Client: The target is gluconate 5-dehydrogenase from Pseudomonadota, and the binder is a 79-residue miniprotein.
Target sequence: MQNTYLPPGLAPFSLLGKRALITGATRGIGQALAIGLAQAGAQVIVAGRQRAALQEVVQQLNNWGEHPEMLLLDVQDPASIETAFATLAGKPLDILINNAGIERLCPSLEVDETLWDSIVGTNLKGAFFCAQAAARLMVKQGSGSIINLCSLTSEVGVRGLPPTARQNQGWRA
Starting binder: DDNGKLAIINILIIPLPGGKYVFFIKEDIFKKKGDKIKVDTSIYKIKIRSPPDSSEEEKEKFLEEKLKKYVLLLLPASS

A model of the two together, with the target as the first chain:
């Protein structure tokens, strides 16, 4: 199938020629990033646990990018990680968006350097092995970018919002 | 050409009351020059706030759009 809609070299954040894997890409932030990277010209590989949800995301991506792919991947299962990255080993991987499992950080309410290191180390085990597998491919290629996303509130109960940062700083977008 | 360049970027998102978000971004850039590896580390703190009276859906979309923008800025794009 020929793609007739790529503007010649005019995208401001062009990722043409880059292949990107997004974990946890079937909803929320992961899905939004998959669409955004595809709109920037990347070939996206959307990863997640549910085939039907992945197929829906791939259909949306066909409107924007070239040859979107899906990948069944459970980041909490080391065998699933190994199997999934084995299927990627024959092709370049330029970008990993490591989102699955990270959206479920259950923070202690206080954020200092020690707690930060503990939360990242404990709740990113699956994301770590995905990053490790991607890094092995990227070292072999000589280039790559890994982005790890963490959010502190997804597993905290009603009272578990982070303490307010009462700094007198501008809160603007 | 940047043979051996690898970026590892960690983004921590802290939702706060009132539609506020704090992003802590640590960017580690590993550069291979010959047989040596050099690491440049940058740390960013970004504060944003959704518009007043935003619905839950509007706040989520606001977060998604801002995160998309920051991710695209951090990725090695032709520029």
């Amino acid at each position: 199938m020929q793609n007739t809609y790529l503007p010649p070299g005019l995208a401001p954040f062009s990722l043409l020629g880059k292949r990107a894997l997004i974990t946890g890409a079937t909803r929320g932030i992961g899905q939004a990033l998959a669409i955004g990277l595809a709109q920037a010209g990347a070939q996206v590989i959307v990863a997640g646990r549910q085939r039907a949800a992945l197929q829906e995301v791939v259909q949306q991506l066909n409107n924007w990018g070239e040859h979107p792919e899906m990948l069944l991947l459970d980041v909490q299962d080391p065998a699933s990680i190994e199997t999934a990255f084995a299927t990627l080993a024959g092709k370049p991987l330029d970008i990993l968006i490591n989102n699955a499992g990270i959206e479920r950080l259950c923070p202690s309410l206080e954020v200092d350097e020690t707690l930060w290191d503990s939360i990242v180390g404990t709740n990113l085990k699956g994301a770590f092995f995905c990053a490790q597998a991607a890094a092995r491919l990227m070292v072999k290629q000589g280039s790559g970018s890994i982005i790890n996303l963490c959010s502190l509130t997804s597993e905290v109960g009603v009272r578990g919002l982070p303490p307010t940062a009462r700094q007198n700083q501008g809160w603007r977008a | 050409d940047d043979n051996g360049k690898l970026a590892i970027i960690n983004i921590l998102i802290i939702p706060l009351p009132g539609g506020k978000y704090v992003f802590f971004i640590k960017e580690d850039i590993f550069k291979k020059k010959g047989d040596k590896i050099k690491v440049d580390t940058s740390i960013y703190k970004i504060k944003i706030r959704s518009p007043p009276d935003s619905s839950e859906e509007e706040k989520e979309k606001f977060l998604e759009e801002k995160l998309k923008k920051y991710v695209l800025l951090l990725l090695p794009a032709s520029s």

Consultant: Every structure and outcome discussed here is a computational prediction; none comes from an assay.

Client: Take L6→I + R49→Q on the starting design. L6 is in the binder's first strand, against the target's M138 and G144, while R49 is in the third strand with no steady target contact. What happens?

Consultant: The variant ranks about the same, so the starting design stays the current lead. I6 still packs against M138 and now reaches V139 and S143, and Q49 remains without a steady contact. The pose shifts: L16 gains V158 while I14 loses L152. Isoleucine is as greasy as leucine and similar in size, which probably explains why so little changes.

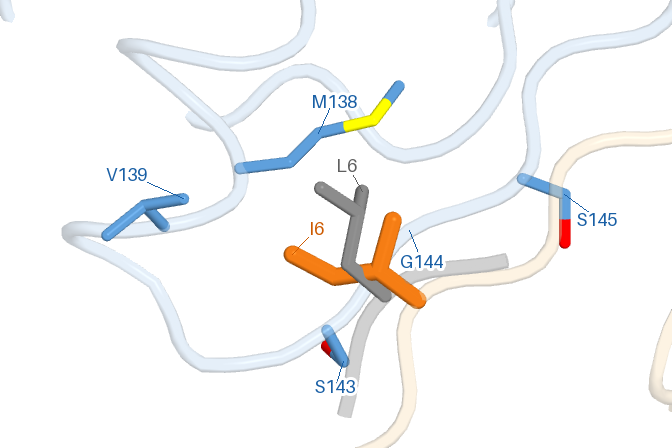
L6→I, with the old side chain in gray, the new one in orange and target residues including M138, V139 and S143 in blue. Throughout, dashed lines are the polar contacts of just the one model drawn; the text counts only contacts that most of the models share.

Client: Next, P15→Y on its own. P15 lies near the end of the first strand, against the target's T153.

Consultant: This change is expected to enhance affinity, and the variant becomes the current lead. Y15 keeps T153, adds R104 and S151, and its backbone hydrogen-bonds with L152 and S154. Nearby, L12 also settles on S151. The gain likely comes from this broader contact, though side chain and backbone can't be credited separately.

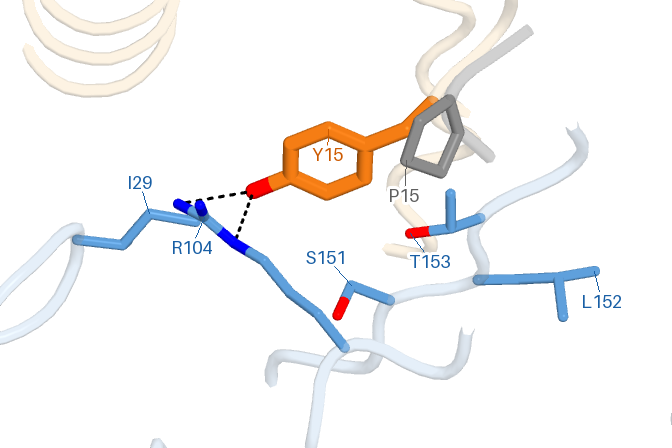
P15→Y, shown with target residues including R104, S151, L152 and T153.

Client: Now Y15→E + L72→W on that lead. L72 is on the binder's helix, lightly touching the target's L15, G36, L37 and A40.

Consultant: The pair ranks far worse, and the lead is unchanged. E15 keeps the backbone bonds to L152 and S154 but loses the side-chain packing. W72 turns to F13. The pose shifts too: K26 gains a salt bridge with D117 and L63 reaches I29, while L12 loses S151, K68 loses G36 and V71 loses I147. Swapping an aromatic ring for a charged group may be part of the cost, but the two changes came together and neither can be blamed alone.

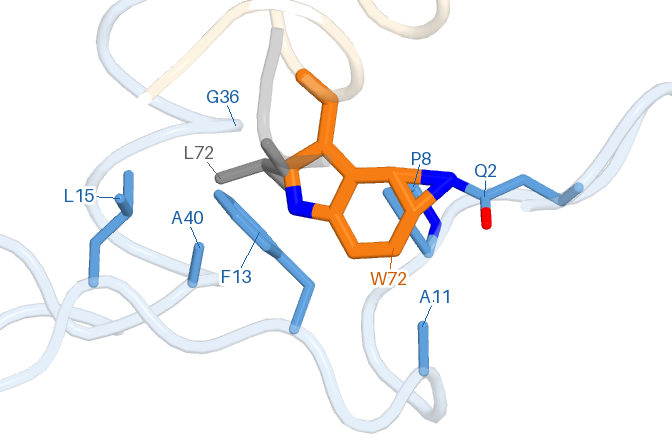
L72→W, shown with target residues including F13, L15, G36 and A40.

Client: What about I8→L + V71→L? I8 is in the first strand, lightly touching the target's I146 and N148; V71 is on the helix, packed against L33 and I147.

Consultant: It ranks worse, so the lead stays. Locally nothing looks lost: L8 now packs on I146, and L71 keeps both L33 and I147. The losses are in neighboring helix residues, where L67 lets go of I29 and L75 of L37. Perhaps the larger side chain at 71 crowds its neighbors, but the I8 change can't be ruled out as the cause.

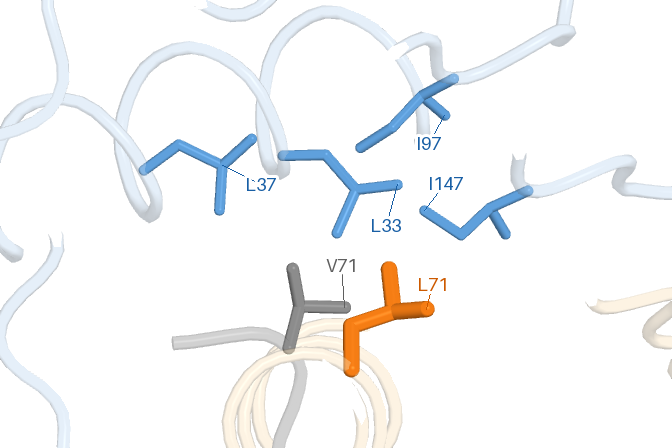
V71→L, shown with the target's L33, L37, I97 and I147.

Client: Then R49→Y + S78→D. R49 still has no steady contact, and S78, at the end of the helix, lightly touches the target's S14.

Consultant: Together they are expected to reduce affinity, and the lead is kept. Y49 makes no steady contact either. D78 leaves S14 and sits loosely near K18, and the pose shifts. An acid near a lysine might sound favorable, so these contacts don't explain the drop.

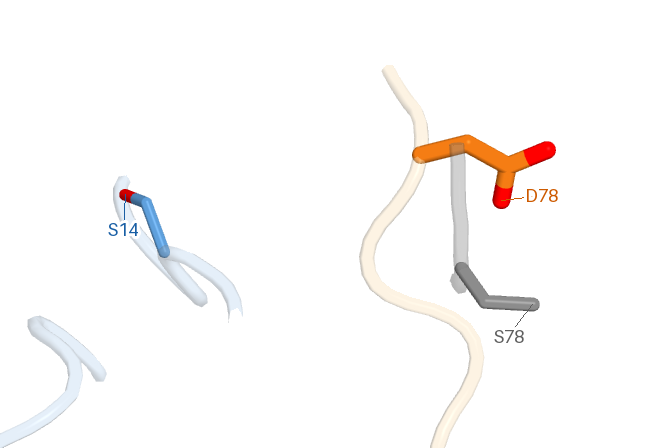
S78→D, shown with the target's S14.

Client: L72→K alone, at the helix position near L15, G36, L37 and A40?

Consultant: The variant ranks worse, and the lead doesn't move. K72 packs against the target's F13 instead. Around it, K68 trades G36 for A32, and L75 loses L37. The likely reason is that a charged side chain suits this largely nonpolar patch less well than leucine does.

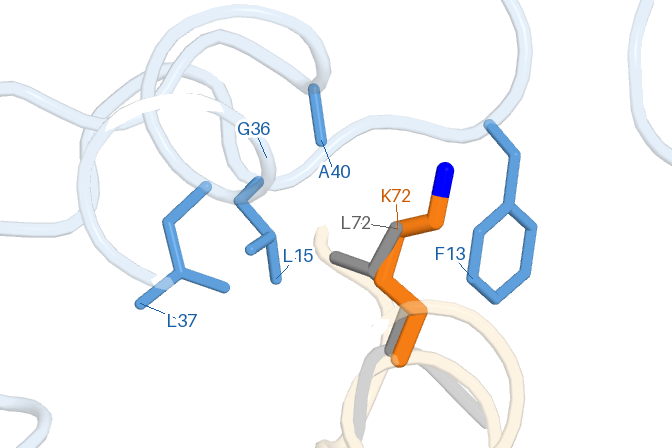
L72→K, shown with target residues including F13, L15, L37 and A40.

Client: Back to the first strand: L6→H by itself, where leucine packs on the target's M138 and G144.

Consultant: That change is expected to hurt badly, so L6 remains. H6 still lies against M138 and picks up G142 and S143, but gives up G144; K68 also gains A32. The number of neighbors isn't the problem, then. More probably, histidine's polar ring is a poorer partner for M138 than a greasy side chain.

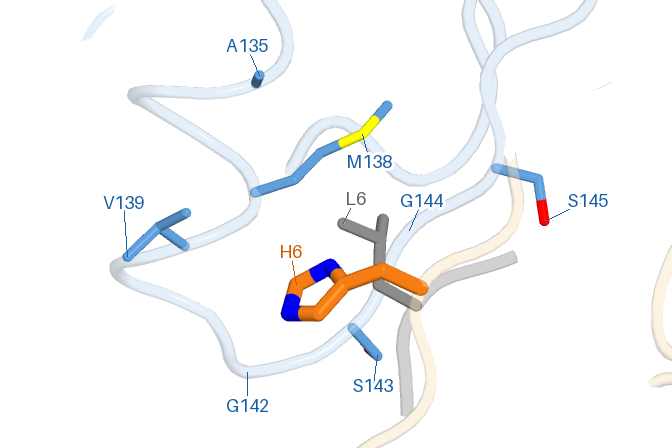
L6→H, shown with target residues including M138, G142, S143 and G144.

Client: Consider L16→V + K20→L. L16 ends the first strand, brushing the target's S154 and G157; K20 is in the second strand, without a steady contact.

Consultant: This pair ranks far worse, and the lead stands. V16 only brushes S154, and L20 touches nothing steadily. Elsewhere L12 loses W116 and S151, and L67 loses L33. Those losses fit the result, but why two modest changes should cause them isn't clear, nor which one does.

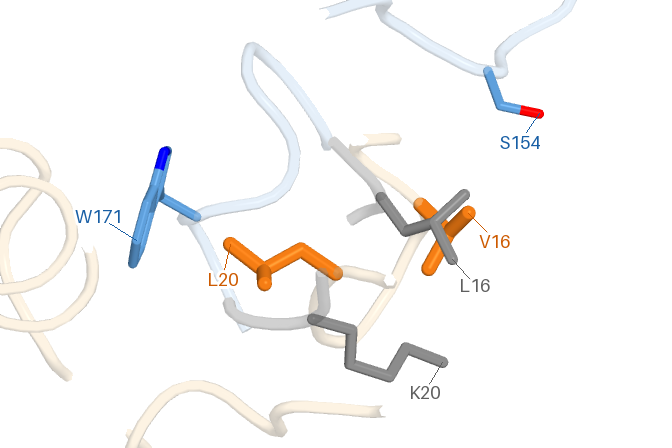
L16→V and K20→L, with the old binder laid onto the new pose and the target's S154 and W171 drawn.

Client: D28→R + P76→E? D28 is in the second strand with no steady contact, and P76 is near the end of the helix, just touching the target's S145.

Consultant: The variant ranks better and becomes the current lead. E76 now packs on S14, and its neighbor S78 forms a hydrogen bond to S145, in a shifted pose. R28 still makes no steady contact. A polar glutamate plausibly suits this serine-lined spot better than proline, although the gain belongs to the pair.

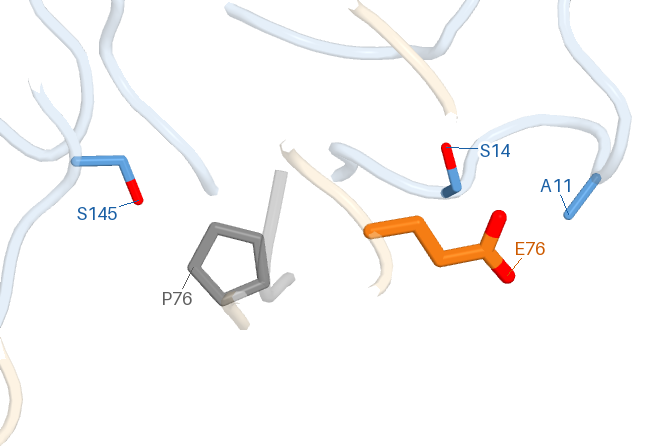
P76→E, shown with the target's A11, S14 and S145.

Client: On the new lead, K5→L. K5 opens the first strand, its backbone hydrogen-bonded with the target's G142 and G144.

Consultant: No real difference is expected, so K5 stays. L5 packs on G142, and its backbone now bonds with S143 and G144. I14 and F24 gain V158, and L16 gains S154. Position 5 seems to contribute mainly through its backbone, which still pairs with the target here.

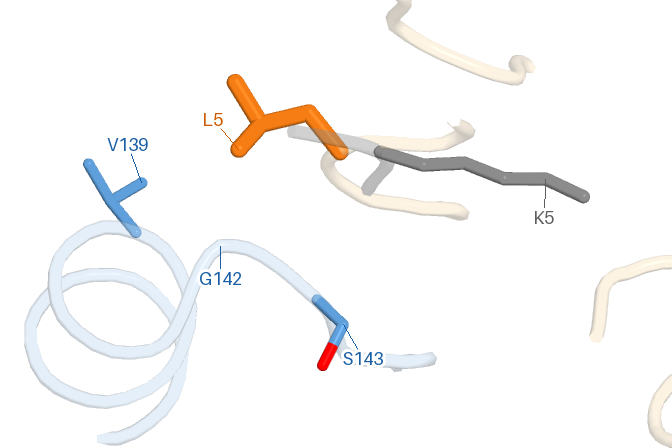
K5→L, with the old binder laid onto the new pose and the target's V139, G142 and S143 drawn.

Client: And G4→V + L12→E? G4 sits just before the first strand, lightly touching the target's G142. L12, within the strand, packs on C150 and S151.

Consultant: Together they are expected to enhance affinity, and this variant takes over as the current lead. V4 packs on V139 and G142, where glycine had no side chain to offer. E12 retreats to a light touch on C150, and the pose shifts. The new nonpolar contact at V139 may account for the gain, but the pair was never split, so E12's share is unknown.

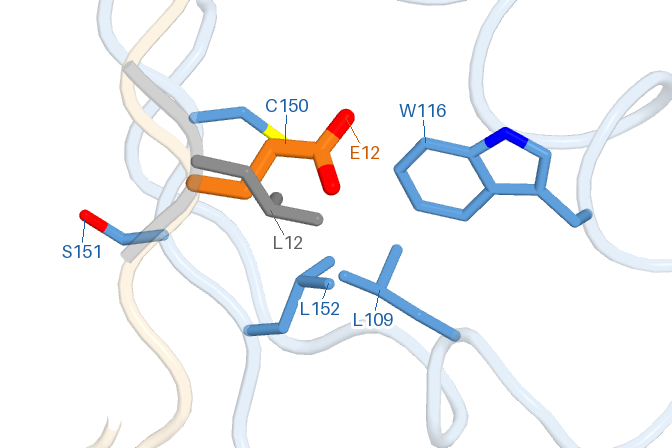
L12→E, shown with target residues including W116, C150, S151 and L152.

Client: Next, I14→F + F24→L. I14 is in the first strand against the target's L152; F24 is in the second, without a steady contact.

Consultant: It ranks level with the lead, which is retained. F14 keeps L152 and extends to G157 and V158, while L24 lightly touches L161. E64 gains I29, but L67 loses L33. The larger ring's extra reach is perhaps offset by that loss on the helix.

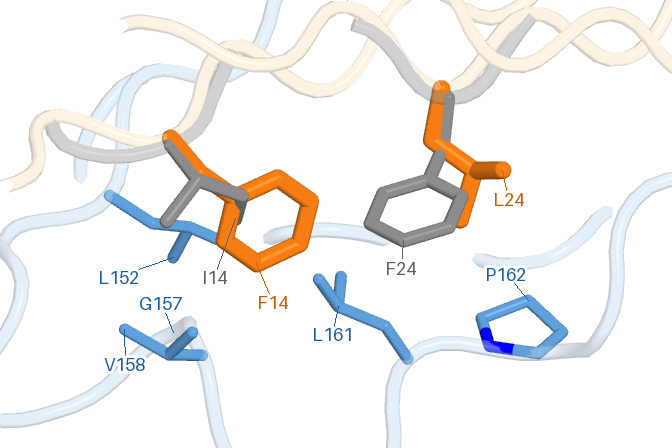
I14→F and F24→L, with the old binder laid onto the new pose and target residues including L152, G157, V158 and L161 drawn.

Client: K5→T + L16→Y, with L16 now packed on the target's S154?

Consultant: The ranking barely moves, and the lead is unchanged. T5 keeps the backbone bonds with G142 and G144, and Y16 still packs on S154. K68 gains L33. With both local roles preserved, a neutral result is unsurprising.

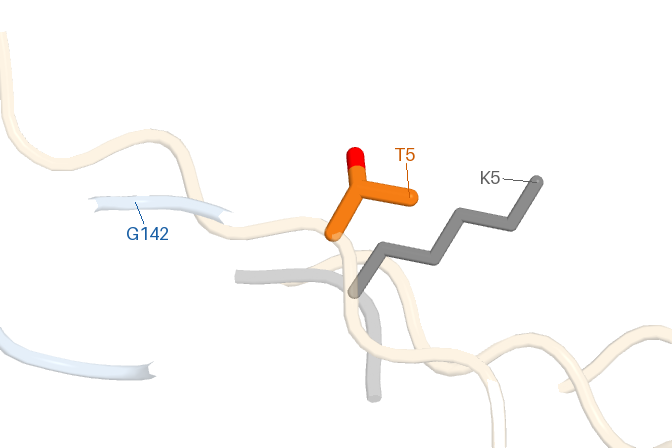
K5→T, shown with the target's G142.

Client: K5→Q + Y15→I? Y15 currently packs on the target's S151, L152 and T153, with backbone bonds to L152 and S154.

Consultant: Predicted affinity is about equal, so neither change is adopted. Q5 and I15 both keep their backbone bonds, but I15 loses the tyrosine's steady side-chain packing. An aromatic ring at 15 therefore looks helpful at most, not essential, perhaps because isoleucine is still nonpolar.

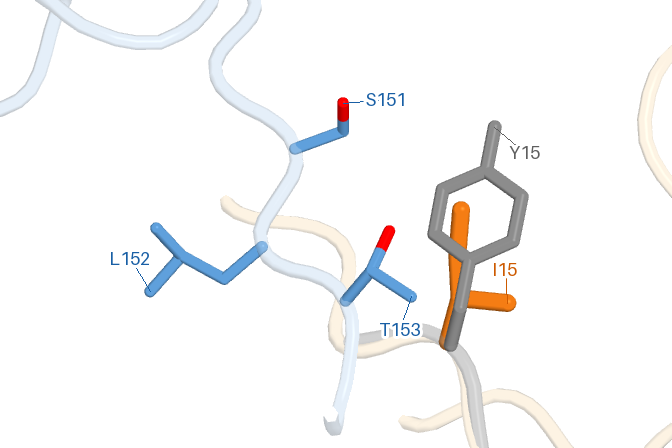
Y15→I, with the old binder laid onto the new pose and the target's S151, L152 and T153 drawn.

Client: L16→K alone, again beside S154?

Consultant: It ranks about the same, and L16 is kept. K16 only grazes S154, while L6 gains W116. Position 16 is probably near enough to the edge of the contact to accept a charge.

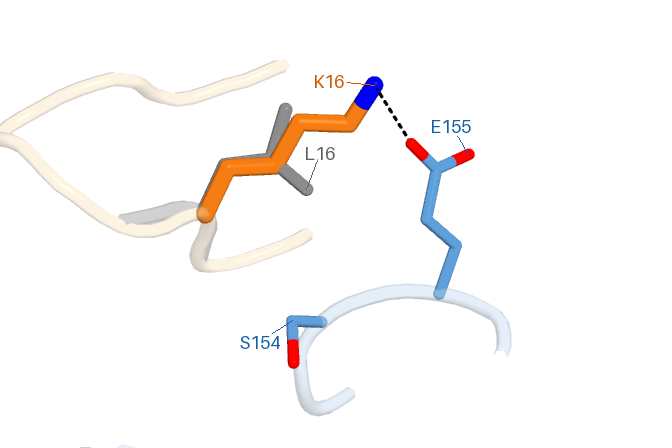
L16→K, with the old binder laid onto the new pose and the target's S154 and E155 drawn.

Client: A7→G, in the middle of the first strand? A7 has backbone bonds with the target's G144 and I146, and its side chain packs on S145.

Consultant: Little change is expected, and the lead holds. G7 keeps both backbone bonds and loses only the packing on S145. Alanine's small methyl group evidently adds little in the prediction.

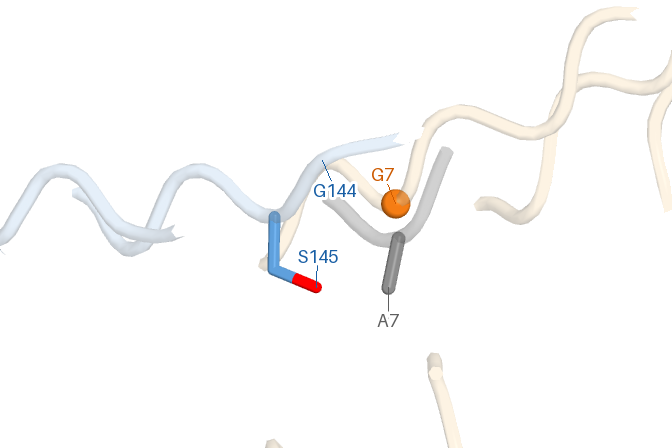
A7→G, shown with the target's G144 and S145.

Client: E60→N + L67→Y? Both are on the helix: E60 lightly touches the target's G28, and L67 packs on I29 and L33.

Consultant: This variant also ranks about the same, so the lead is not replaced. N60 loses its light touch. Y67 holds I29 but exchanges L33 for L149, and E64 gains I29. At the far end of the strand, Y15 loses S151 and both backbone bonds. Gains and losses may simply balance.

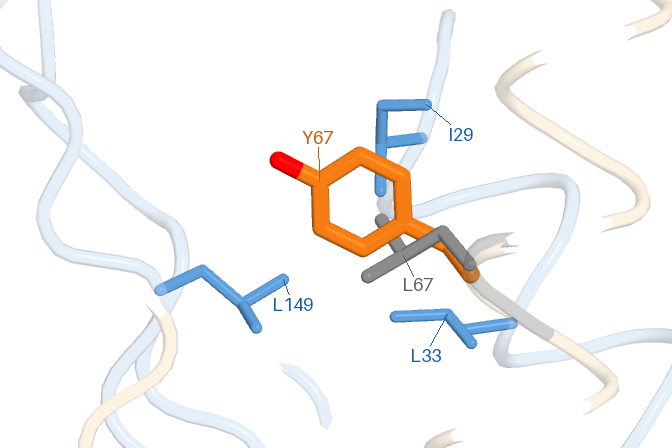
L67→Y, shown with the target's I29, L33 and L149.

Client: Which design is best overall?

Consultant: The lead carrying P15→Y, D28→R, P76→E, G4→V and L12→E. It ranks far better than the starting design, and its interface is modelled with confidence.
Final binder: DDNVKLAIINIEIIYLPGGKYVFFIKERIFKKKGDKIKVDTSIYKIKIRSPPDSSEEEKEKFLEEKLKKYVLLLLEASS

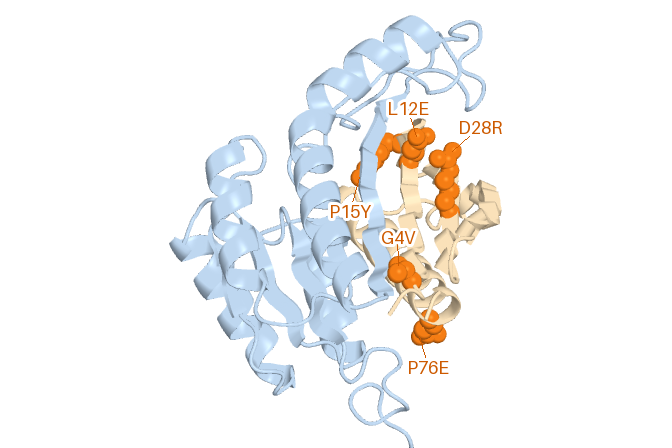
The whole final complex, with the target in pale blue, the binder in pale orange and the side chains that differ from the start as orange spheres.

Client: So what does this target want from a binder?

Consultant: The predictions favor two elements working together. The first is a strand, binder residues 5 to 15, whose backbone pairs with the target's stretch from G142 to S154. Position 5 tolerates lysine, leucine, threonine or glutamine, and position 7 can be alanine or glycine. Position 6 wants a greasy side chain: isoleucine holds level, but histidine is costly. At 15, tyrosine improves on proline and isoleucine keeps pace; glutamate is suspect, though it was only tried alongside L72→W.

The second is a helix whose L67, V71 and L75 cover the target's nonpolar I29, L33, L37, I95 and I147. Tyrosine is tolerated at 67. Leucine suits 72, where lysine is expected to hurt. Enlarging V71 is doubtful, since V71→L ranked worse alongside I8→L.

At the edges, valine at 4 and glutamate at 76 look favorable, each within a pair that helped. Glutamate at 12 came with valine 4, so its own value is open. Position 16 accepts tyrosine or lysine, but avoid combining L16→V with K20→L. Aspartate at 78 also carries a warning, shared with R49→Y.